Antibody Fv designs against ribosomal protein bL21

The target was the bacterial large ribosomal subunit protein bL21.

Target sequence: MHAIFKTGGKQYRVKAGDEFNVEKLADAEAGSEITFDSVLAVGDGDDIAVGQPLVEGATVKATVVDNHRGPKIIVFKKKRRKKYRKKQGHRQSFTRIRITDVVAG

Starting Fv, with VH and VL each numbered sequentially: VH: QVQLQQSGPEDVKPGASVKISCKASGYSISDDDLAWNWVKQSPGKGLEWLAHIFLIGFTDYNPSLKSRATLTVDKSSSTVYLELRSLTSEDSSVYYCARSAKLDGSYKMVYWGQGTTVTVSS VL: DIVMTQTPSSLPVSLGDQASISCRSSQSLVNRKGDNKLEWYLQKPGQSPKLLIYKASNRYSGVPDRFSGSGSGTDFTLKISRVEAEDLGIYYCFQGPSDPFTFGAGTKLELK

Predicted complex (target, then binder):
Amino acid sequence: MHAIFKTGGKQYRVKAGDEFNVEKLADAEAGSEITFDSVLAVGDGDDIAVGQPLVEGATVKATVVDNHRGPKIIVFKKKRRKKYRKKQGHRQSFTRIRITDVVAG
Amino acid sequence: QVQLQQSGPEDVKPGASVKISCKASGYSISDDDLAWNWVKQSPGKGLEWLAHIFLIGFTDYNPSLKSRATLTVDKSSSTVYLELRSLTSEDSSVYYCARSAKLDGSYKMVYWGQGTTVTVSS
Amino acid sequence: DIVMTQTPSSLPVSLGDQASISCRSSQSLVNRKGDNKLEWYLQKPGQSPKLLIYKASNRYSGVPDRFSGSGSGTDFTLKISRVEAEDLGIYYCFQGPSDPFTFGAGTKLELK
């Protein structure tokens, strides 16, 4: 059973057991269970339900693994005439989740 | 009425790649019915399902392709592409595209292209 | 992979004969809804395959009623009550419940 669901402005294709980072989820504590109902498609084989835009009754269940910030990335700016270089640091906030169940509705 | 037109025949050498196109014309029944398949027919072996793509984001490949294949879709031109890499003589076949229609809650291969002959010879 | 076994491989007929083609799957083709997910395709000489039957027994639009599908679970049959010249070609069964999807090896319906 696979689903496509949307969270944090991004879409994910998932099955039970998948583990990955999403955009930070408000009020999500490590070890808690989250249910996503923004399911765009769900199914197996040639039996795929496609939402318009959402599949009614379909859900994706997950456990919060942790909340963290990603590694620091460095952004360079360079001016041609002066060999100017500028470093800027940025760290993205994430929630790591593990998919526990995909319910077709 | 949906009509599928595939690209012309390919004569290639072992180790090469080929990219076959499949263009839909006519009007679509519904955007949620847009599912595409590729089917291979080799001499003496009949039909083999290769891959499908649902435009919402389900893409699956027959493991027999050994990760040598990629499906892509150009929505603006209603064209699906099958790329096959690292070709051998076993890849010499006719390749069909098929667009599915939703029949009684599931997707069935209803609209078929004319086939593209690929010949791999040294 | 689900193996689809068709018999016979070749079926010589005279026009007007009844024809019967068997397809057996290595696993049940029943989905969670209780549907038998077996399809039949006909490929006429020089043509692309065409869908005849879906869900084991449902004729696709425009398929003549001399074609009938039956069976359940792992054993399926396609019957043609009165063979016509346009029915000649290769018949394939196909399963879609299990990835990868698989075809039978085909049954060639040909004149004696």

All structures and binding outcomes here were predicted by computer, and none was measured.

The first design combined VH D32L/I56V with VL K37S. VH Asp32 had grazed target Val50 and Gln52, VH Ile56 had rested on target Ile4, Leu40 and Ala41, and VL Lys37 had formed salt bridges with target Asp46 and Asp47. It was flagged as probably tighter than the start and became the parent. VH Leu32 only brushed Val50, while VH Val56 traded Ile4 for Val50. VL Ser37 hydrogen-bonded to Asp46, and VL Lys33 gained packing and a salt bridge at Asp47 as VL Asn31 lost its hydrogen bond there. A better hydrophobic fit or the rearranged charge pairing could explain the gain.

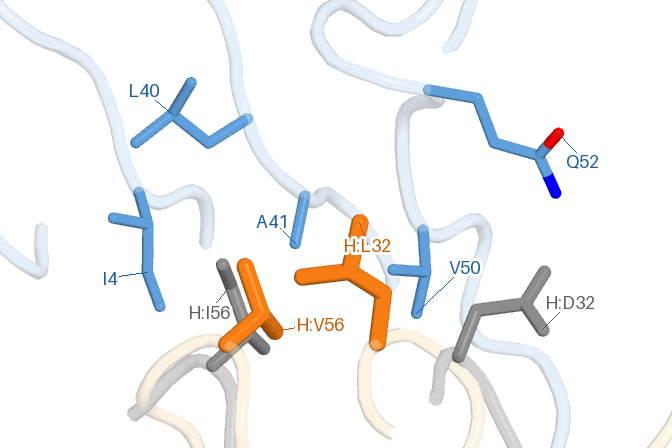
VH I56V/D32L beside target Ile4, Leu40, Ala41, Val50 and Gln52, with old side chains gray, new ones orange and target residues blue. The close-ups each come from a single predicted structure, whose polar contacts are dashed; a bond that most other predictions lack is treated as absent in the text.

In VH L34D/S106T, Leu34 had made no lasting target contact, and Ser106, in CDR-H3, had lain against target Asp46. The binding prediction improved on the parent, and both changes were kept. VH Asp34 also made no steady contact, but VH Thr106 covered both Asp46 and Asp47, and VH Lys102 gained a hydrogen bond to the backbone of target Ile48. Threonine's extra methyl may have helped seat the loop, although an indirect effect of position 34 was also possible.

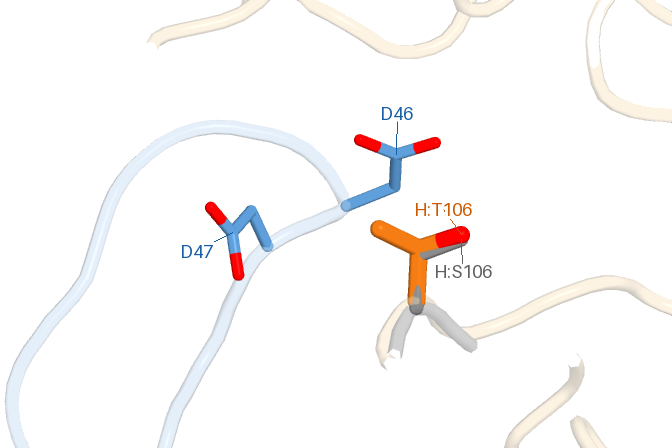
VH S106T beside target Asp46 and Asp47.

VH D33F/F54L replaced Asp33, which sat against target Val50, and Phe54, which sat against target Ile48. These changes were expected to make binding much weaker and were dropped. No reliable binding pose emerged. Leucine may have covered Ile48 less well than a flat ring, or the new ring at VH 33 may have crowded Val50.

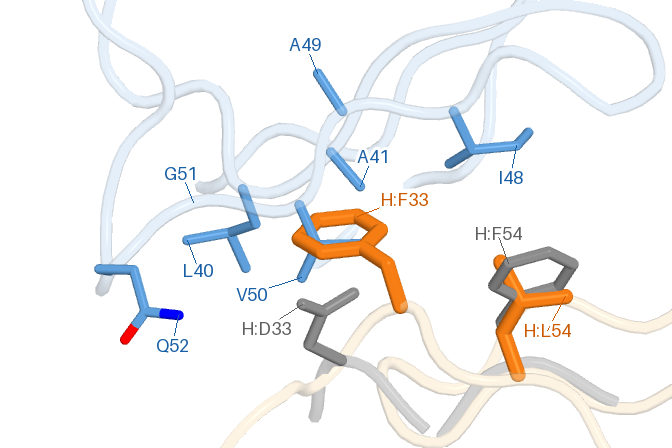
VH D33F/F54L laid onto the parent's pose, near target Leu40, Ala41 and Ile48 through Gln52.

The next design joined VH F58I/Y107K to VL S37H. VH Phe58 had spread across target His2, Ala3, Ile4, Arg13, Ala41 and Ile48. VH Tyr107 had leaned on Ile48 and made a backbone-to-backbone hydrogen bond with target Asp46, to which VL Ser37 also hydrogen-bonded. The combination was flagged as probably far looser than the parent and set aside. Its position on the target was uncertain, plausibly because both rings had been removed from around Ile48.

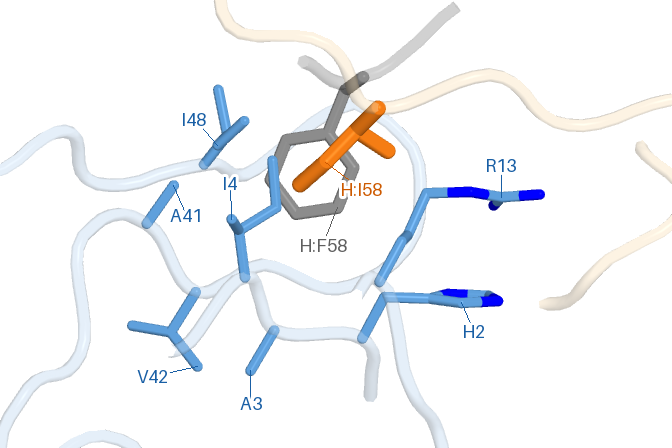
VH F58I among target His2, Ala3, Ile4, Arg13, Ala41, Val42 and Ile48.

VH T106I/Y107N altered neighbors in CDR-H3: Thr106 against target Asp46 and Asp47, and Tyr107 against Asp46 and Ile48. The computed binding call fell sharply, so the parent stayed. The complex could not be modelled with confidence. Isoleucine would put a wholly nonpolar side chain beside the acids, and asparagine a small polar one beside hydrophobic Ile48, so either could have been a mismatch.

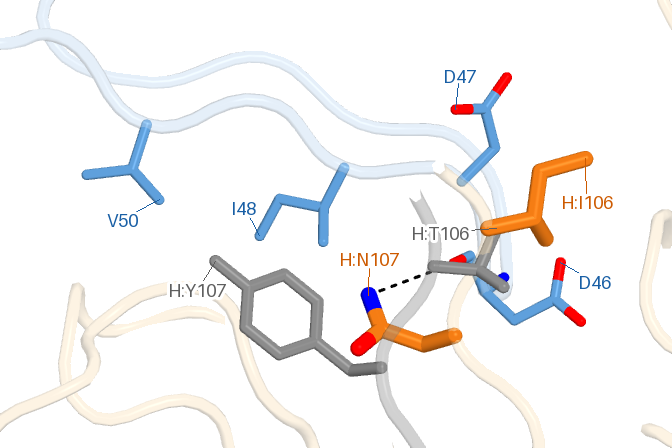
VH T106I/Y107N beside target Asp46, Asp47, Ile48 and Val50.

VH V56I/K108Q restored the original isoleucine where Val56 touched target Leu40, Ala41 and Val50, and replaced Lys108, a salt-bridge partner of target Asp46. Adding these changes was predicted to weaken binding, and they were not kept. VH Ile56 reached Ile4, Ala41 and Val50 but left Leu40, while VH Gln108 only skimmed Asp46. The missing charge pair was a likely cause, though the shifted packing may have contributed.

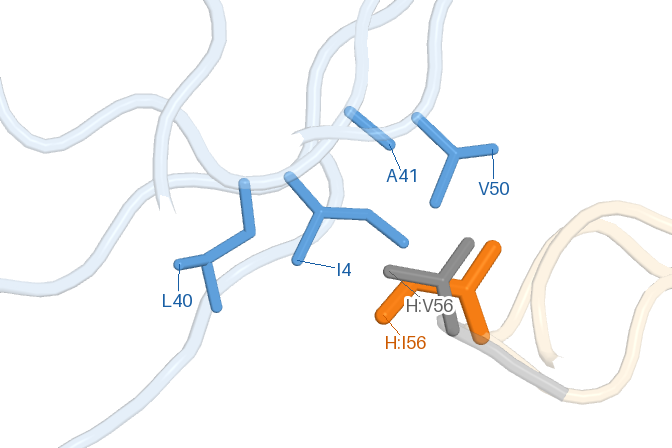
VH V56I beside target Ile4, Leu40, Ala41 and Val50.

VH K102M/T106Y came with VL K33Y. VH Lys102 had hydrogen-bonded to the target Ile48 backbone, VH Thr106 had touched target Asp46 and Asp47, and VL Lys33 had lain along Asp47 in a salt bridge. The design was flagged as likely to bind far more loosely and was discarded. It had no dependable pose. Methionine's side chain cannot donate a hydrogen bond, and the changes together removed positive charge and added bulk near an acidic surface, any of which might have hurt.

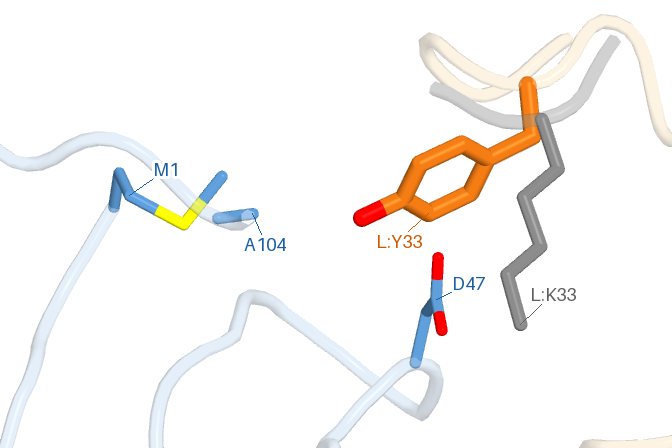
VL K33Y laid onto the parent's pose, near target Met1, Asp47 and Ala104.

VH S100L was paired with VL P97L. VH Ser100 had no persistent target contact, and VL Pro97 only grazed target Gly45 and Asp46. The predicted binding came out stronger, making this the new parent. VH Leu100 still made no steady contact, VL Leu97 merely brushed Gly45, and VL Ser37 lost its hydrogen bond to Asp46. The contacts did not explain the gain, which may have come from altered shape or support of the CDR3 loops.

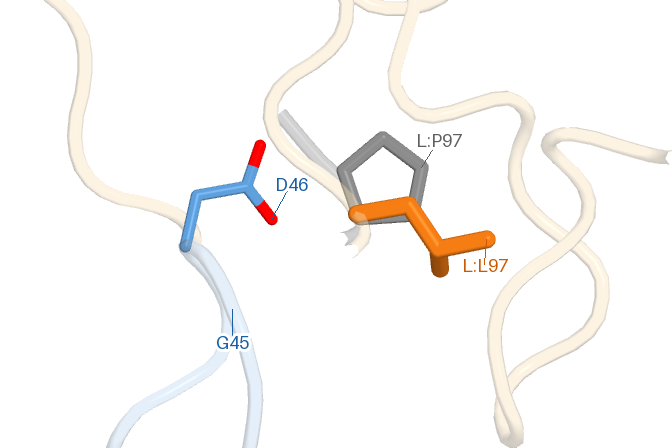
VL P97L beside target Gly45 and Asp46.

VH D60T/Y107M replaced Asp60, which formed a salt bridge with target Arg13, and Tyr107, which met target Asp46 and Ile48. The pair was expected to weaken binding greatly and was dropped. No trustworthy pose was found. Threonine could not offset the arginine's charge, and flexible methionine may have been a poor substitute for a ring despite being hydrophobic.

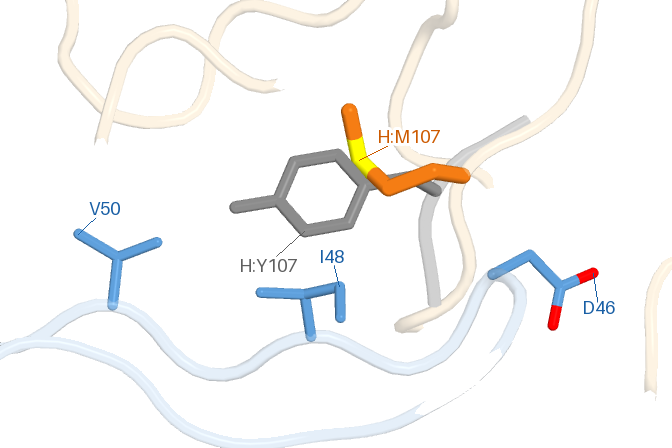
VH Y107M beside target Asp46, Ile48 and Val50.

Another design combined VH T106N with VL S37R/G96R. VH Thr106 had rested on target Asp46 and Asp47, VL Ser37 lay just within reach of Asp46, and VL Gly96 hydrogen-bonded to it backbone to backbone. This was flagged as probably much looser than the parent, which was retained. The Fv could not be placed confidently. Arginine complements aspartate in charge, but these long side chains may not have fitted around Asp46.

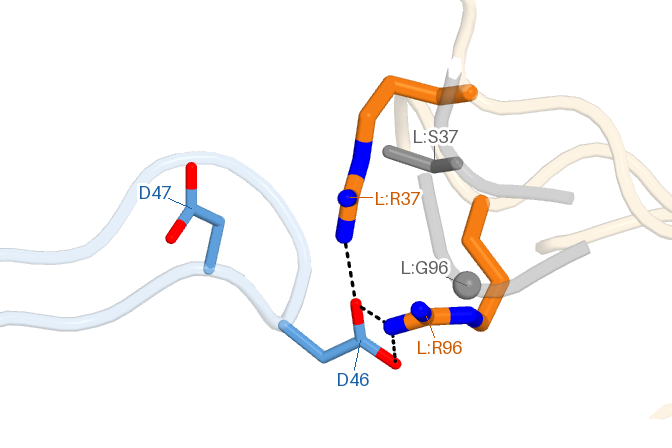
VL S37R/G96R beside target Asp46 and Asp47.

VL K33H/S37V changed Lys33, which packed and paired with target Asp47, and Ser37, at the fringe of target Asp46. The modelled binding was weaker, and neither change was carried forward. VL His33 made a hydrogen bond to Asp47 in place of the salt bridge, and VL Val37 remained marginal. VH Tyr107 gained packing on Asp46, but VH Lys108 lost its salt bridge there. Neutral contacts apparently did not make up for the charged ones.

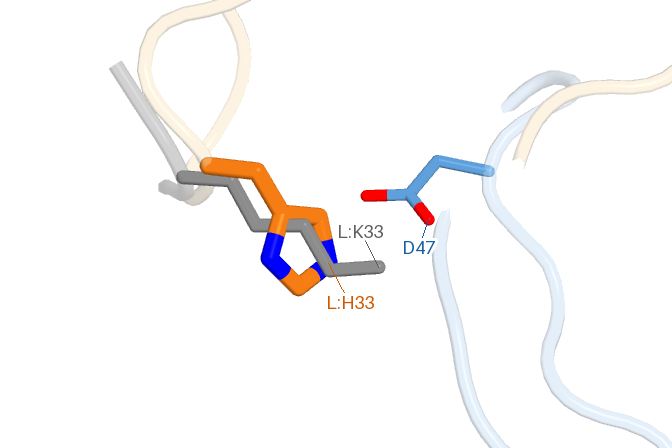
VL K33H beside target Asp47.

VH F58I/G105L/Y107R replaced Phe58 on the target strands around Ile4 and Ile48, Gly105 in light contact with target Asp47, and Tyr107 at Asp46 and Ile48. These changes were predicted to make binding far weaker and were left behind. The pose was again unreliable. Losing both rings was a plausible cause, and leucine may also have strained a loop shape that glycine allowed.

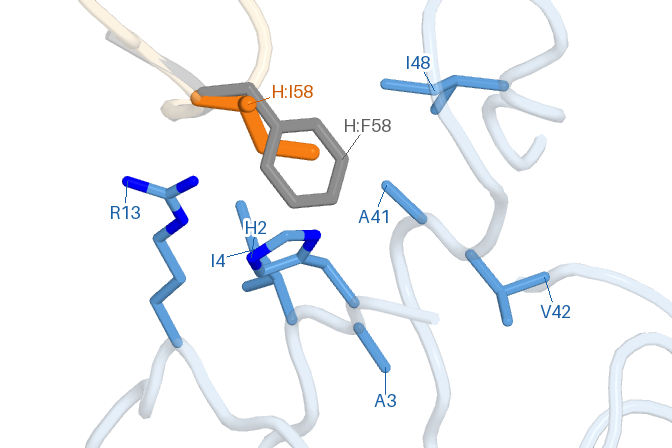
VH F58I against target His2, Ala3, Ile4, Arg13, Ala41, Val42 and Ile48.

VL S37R/G96N revisited Ser37, which grazed target Asp46, and Gly96, which bonded to its backbone. The design was flagged as probably far looser and was not adopted. VL Arg37 hardly reached Asp46. VL Asn96 touched and hydrogen-bonded to it, but the backbone pairing was gone. VH Tyr107 and VL Phe101 gained packing on Asp46, while VH Thr106 and Lys108 lost their hold on it and VH Lys102 lost its bond to target Ile48. The added bulk seemed to have disturbed the CDR-H3 grip.

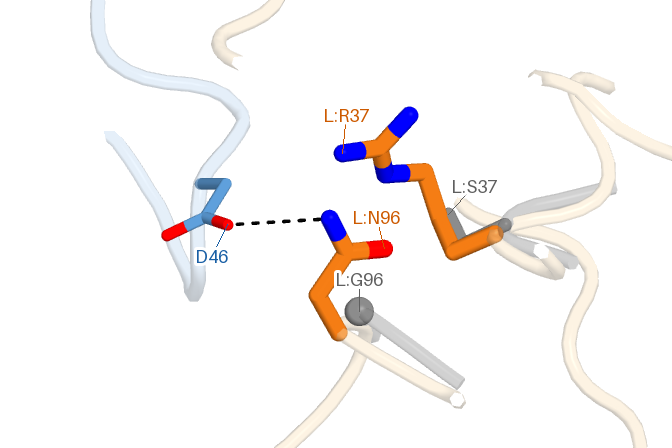
VL S37R/G96N beside target Asp46.

VL N31D/K33P changed two CDR-L1 residues facing target Asp47: Asn31, in faint contact, and Lys33, its salt-bridge partner. The predicted binding dropped steeply, and the parent stood. VL Asp31 put a negative charge near Asp47 and VL Pro33 scarcely touched it, although VL Ser37 regained its hydrogen bond to target Asp46. Exchanging attraction for repulsion was the likely reason.

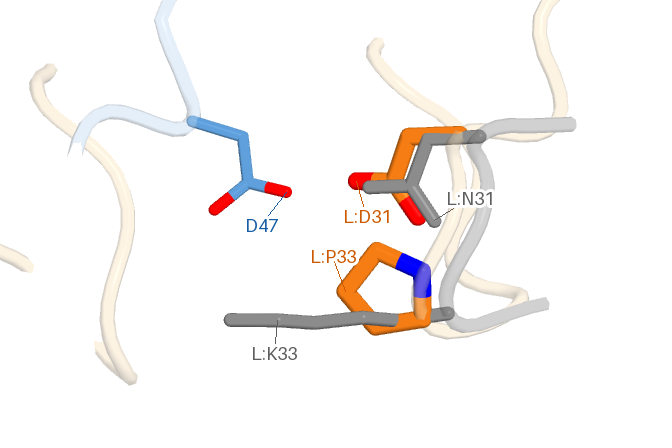
VL N31D/K33P beside target Asp47.

VH V56L/K108G replaced Val56, set against target Leu40, Ala41 and Val50, and Lys108, paired with target Asp46. Adding them was expected to weaken binding severely, and they were discarded. No convincing pose was obtained. Glycine removed the charge and may have loosened CDR-H3, while leucine may have fitted less well than compact valine. Both positions had also changed together before, so their effects remained inseparable.

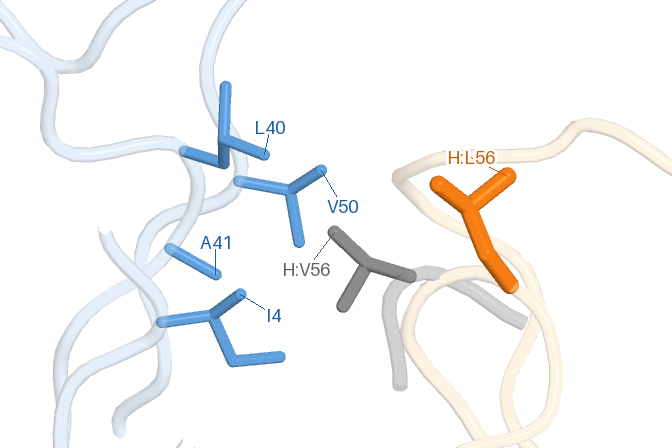
VH V56L laid onto the parent's pose, near target Ile4, Leu40, Ala41 and Val50.

VH L32M was combined with VL G96R. VH Leu32 had brushed target Val50, and VL Gly96 had shared a backbone hydrogen bond with target Asp46. The pair was flagged as probably much looser than the parent and dropped. VH Met32 stayed peripheral. VL Arg96 kept the backbone bond and pressed on Asp46, which gained hydrogen bonds from VL Asn31 and Ser37. However, VH Lys102 lost target Ile48, and VH Thr106 came off Asp46 and Asp47. As with asparagine, a side chain at VL 96 appeared to cost CDR-H3 contacts.

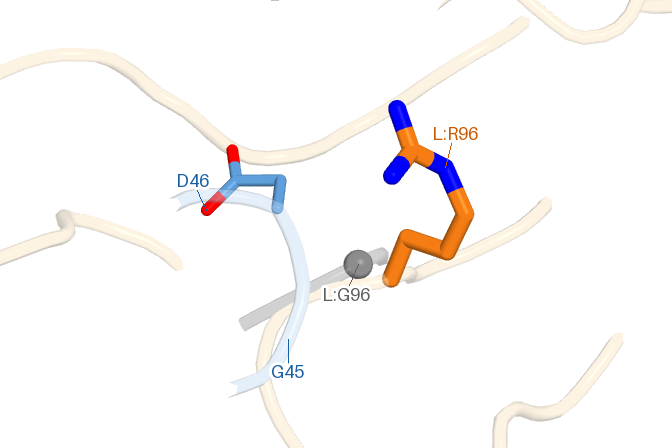
VL G96R beside target Gly45 and Asp46.

The best design overall carried VH D32L/L34D/I56V/S100L/S106T and VL K37S/P97L. It was predicted to bind far better than the start, with moderate confidence in the modelled interface.

Final sequence: VH: QVQLQQSGPEDVKPGASVKISCKASGYSISDLDDAWNWVKQSPGKGLEWLAHIFLVGFTDYNPSLKSRATLTVDKSSSTVYLELRSLTSEDSSVYYCARLAKLDGTYKMVYWGQGTTVTVSS VL: DIVMTQTPSSLPVSLGDQASISCRSSQSLVNRKGDNSLEWYLQKPGQSPKLLIYKASNRYSGVPDRFSGSGSGTDFTLKISRVEAEDLGIYYCFQGLSDPFTFGAGTKLELK

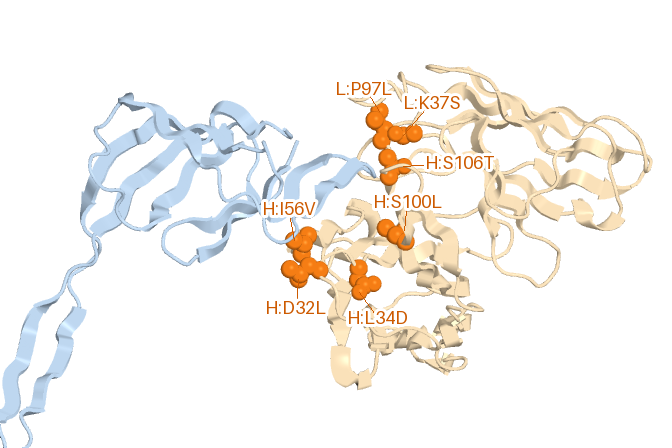
The final complex, with the target pale blue, the binder pale orange and side chains differing from the start as orange spheres.

Because changes always came in groups, preferences at single positions were inferences. On the target's largely hydrophobic strands, the predictions favored aromatic VH Phe54, Phe58 and Tyr107 around Ile48, and compact VH Val56 against Leu40, Ala41 and Val50. Target Arg13 was met by acidic VH Asp60 and a backbone hydrogen bond with VH Thr59, and the Ile48 backbone by the donor VH Lys102.

At target Asp46 and Asp47, the predictions favored positive VH Lys108, VL Arg32 and VL Lys33, small polar VH Thr106 and VL Ser37, and backbone bonds from VH Tyr107 and VL Gly96. They disfavored designs that removed the rings or the charge pairs kept in the final design, added an acid beside Asp47, or put bulk at VL 96, even positively charged bulk.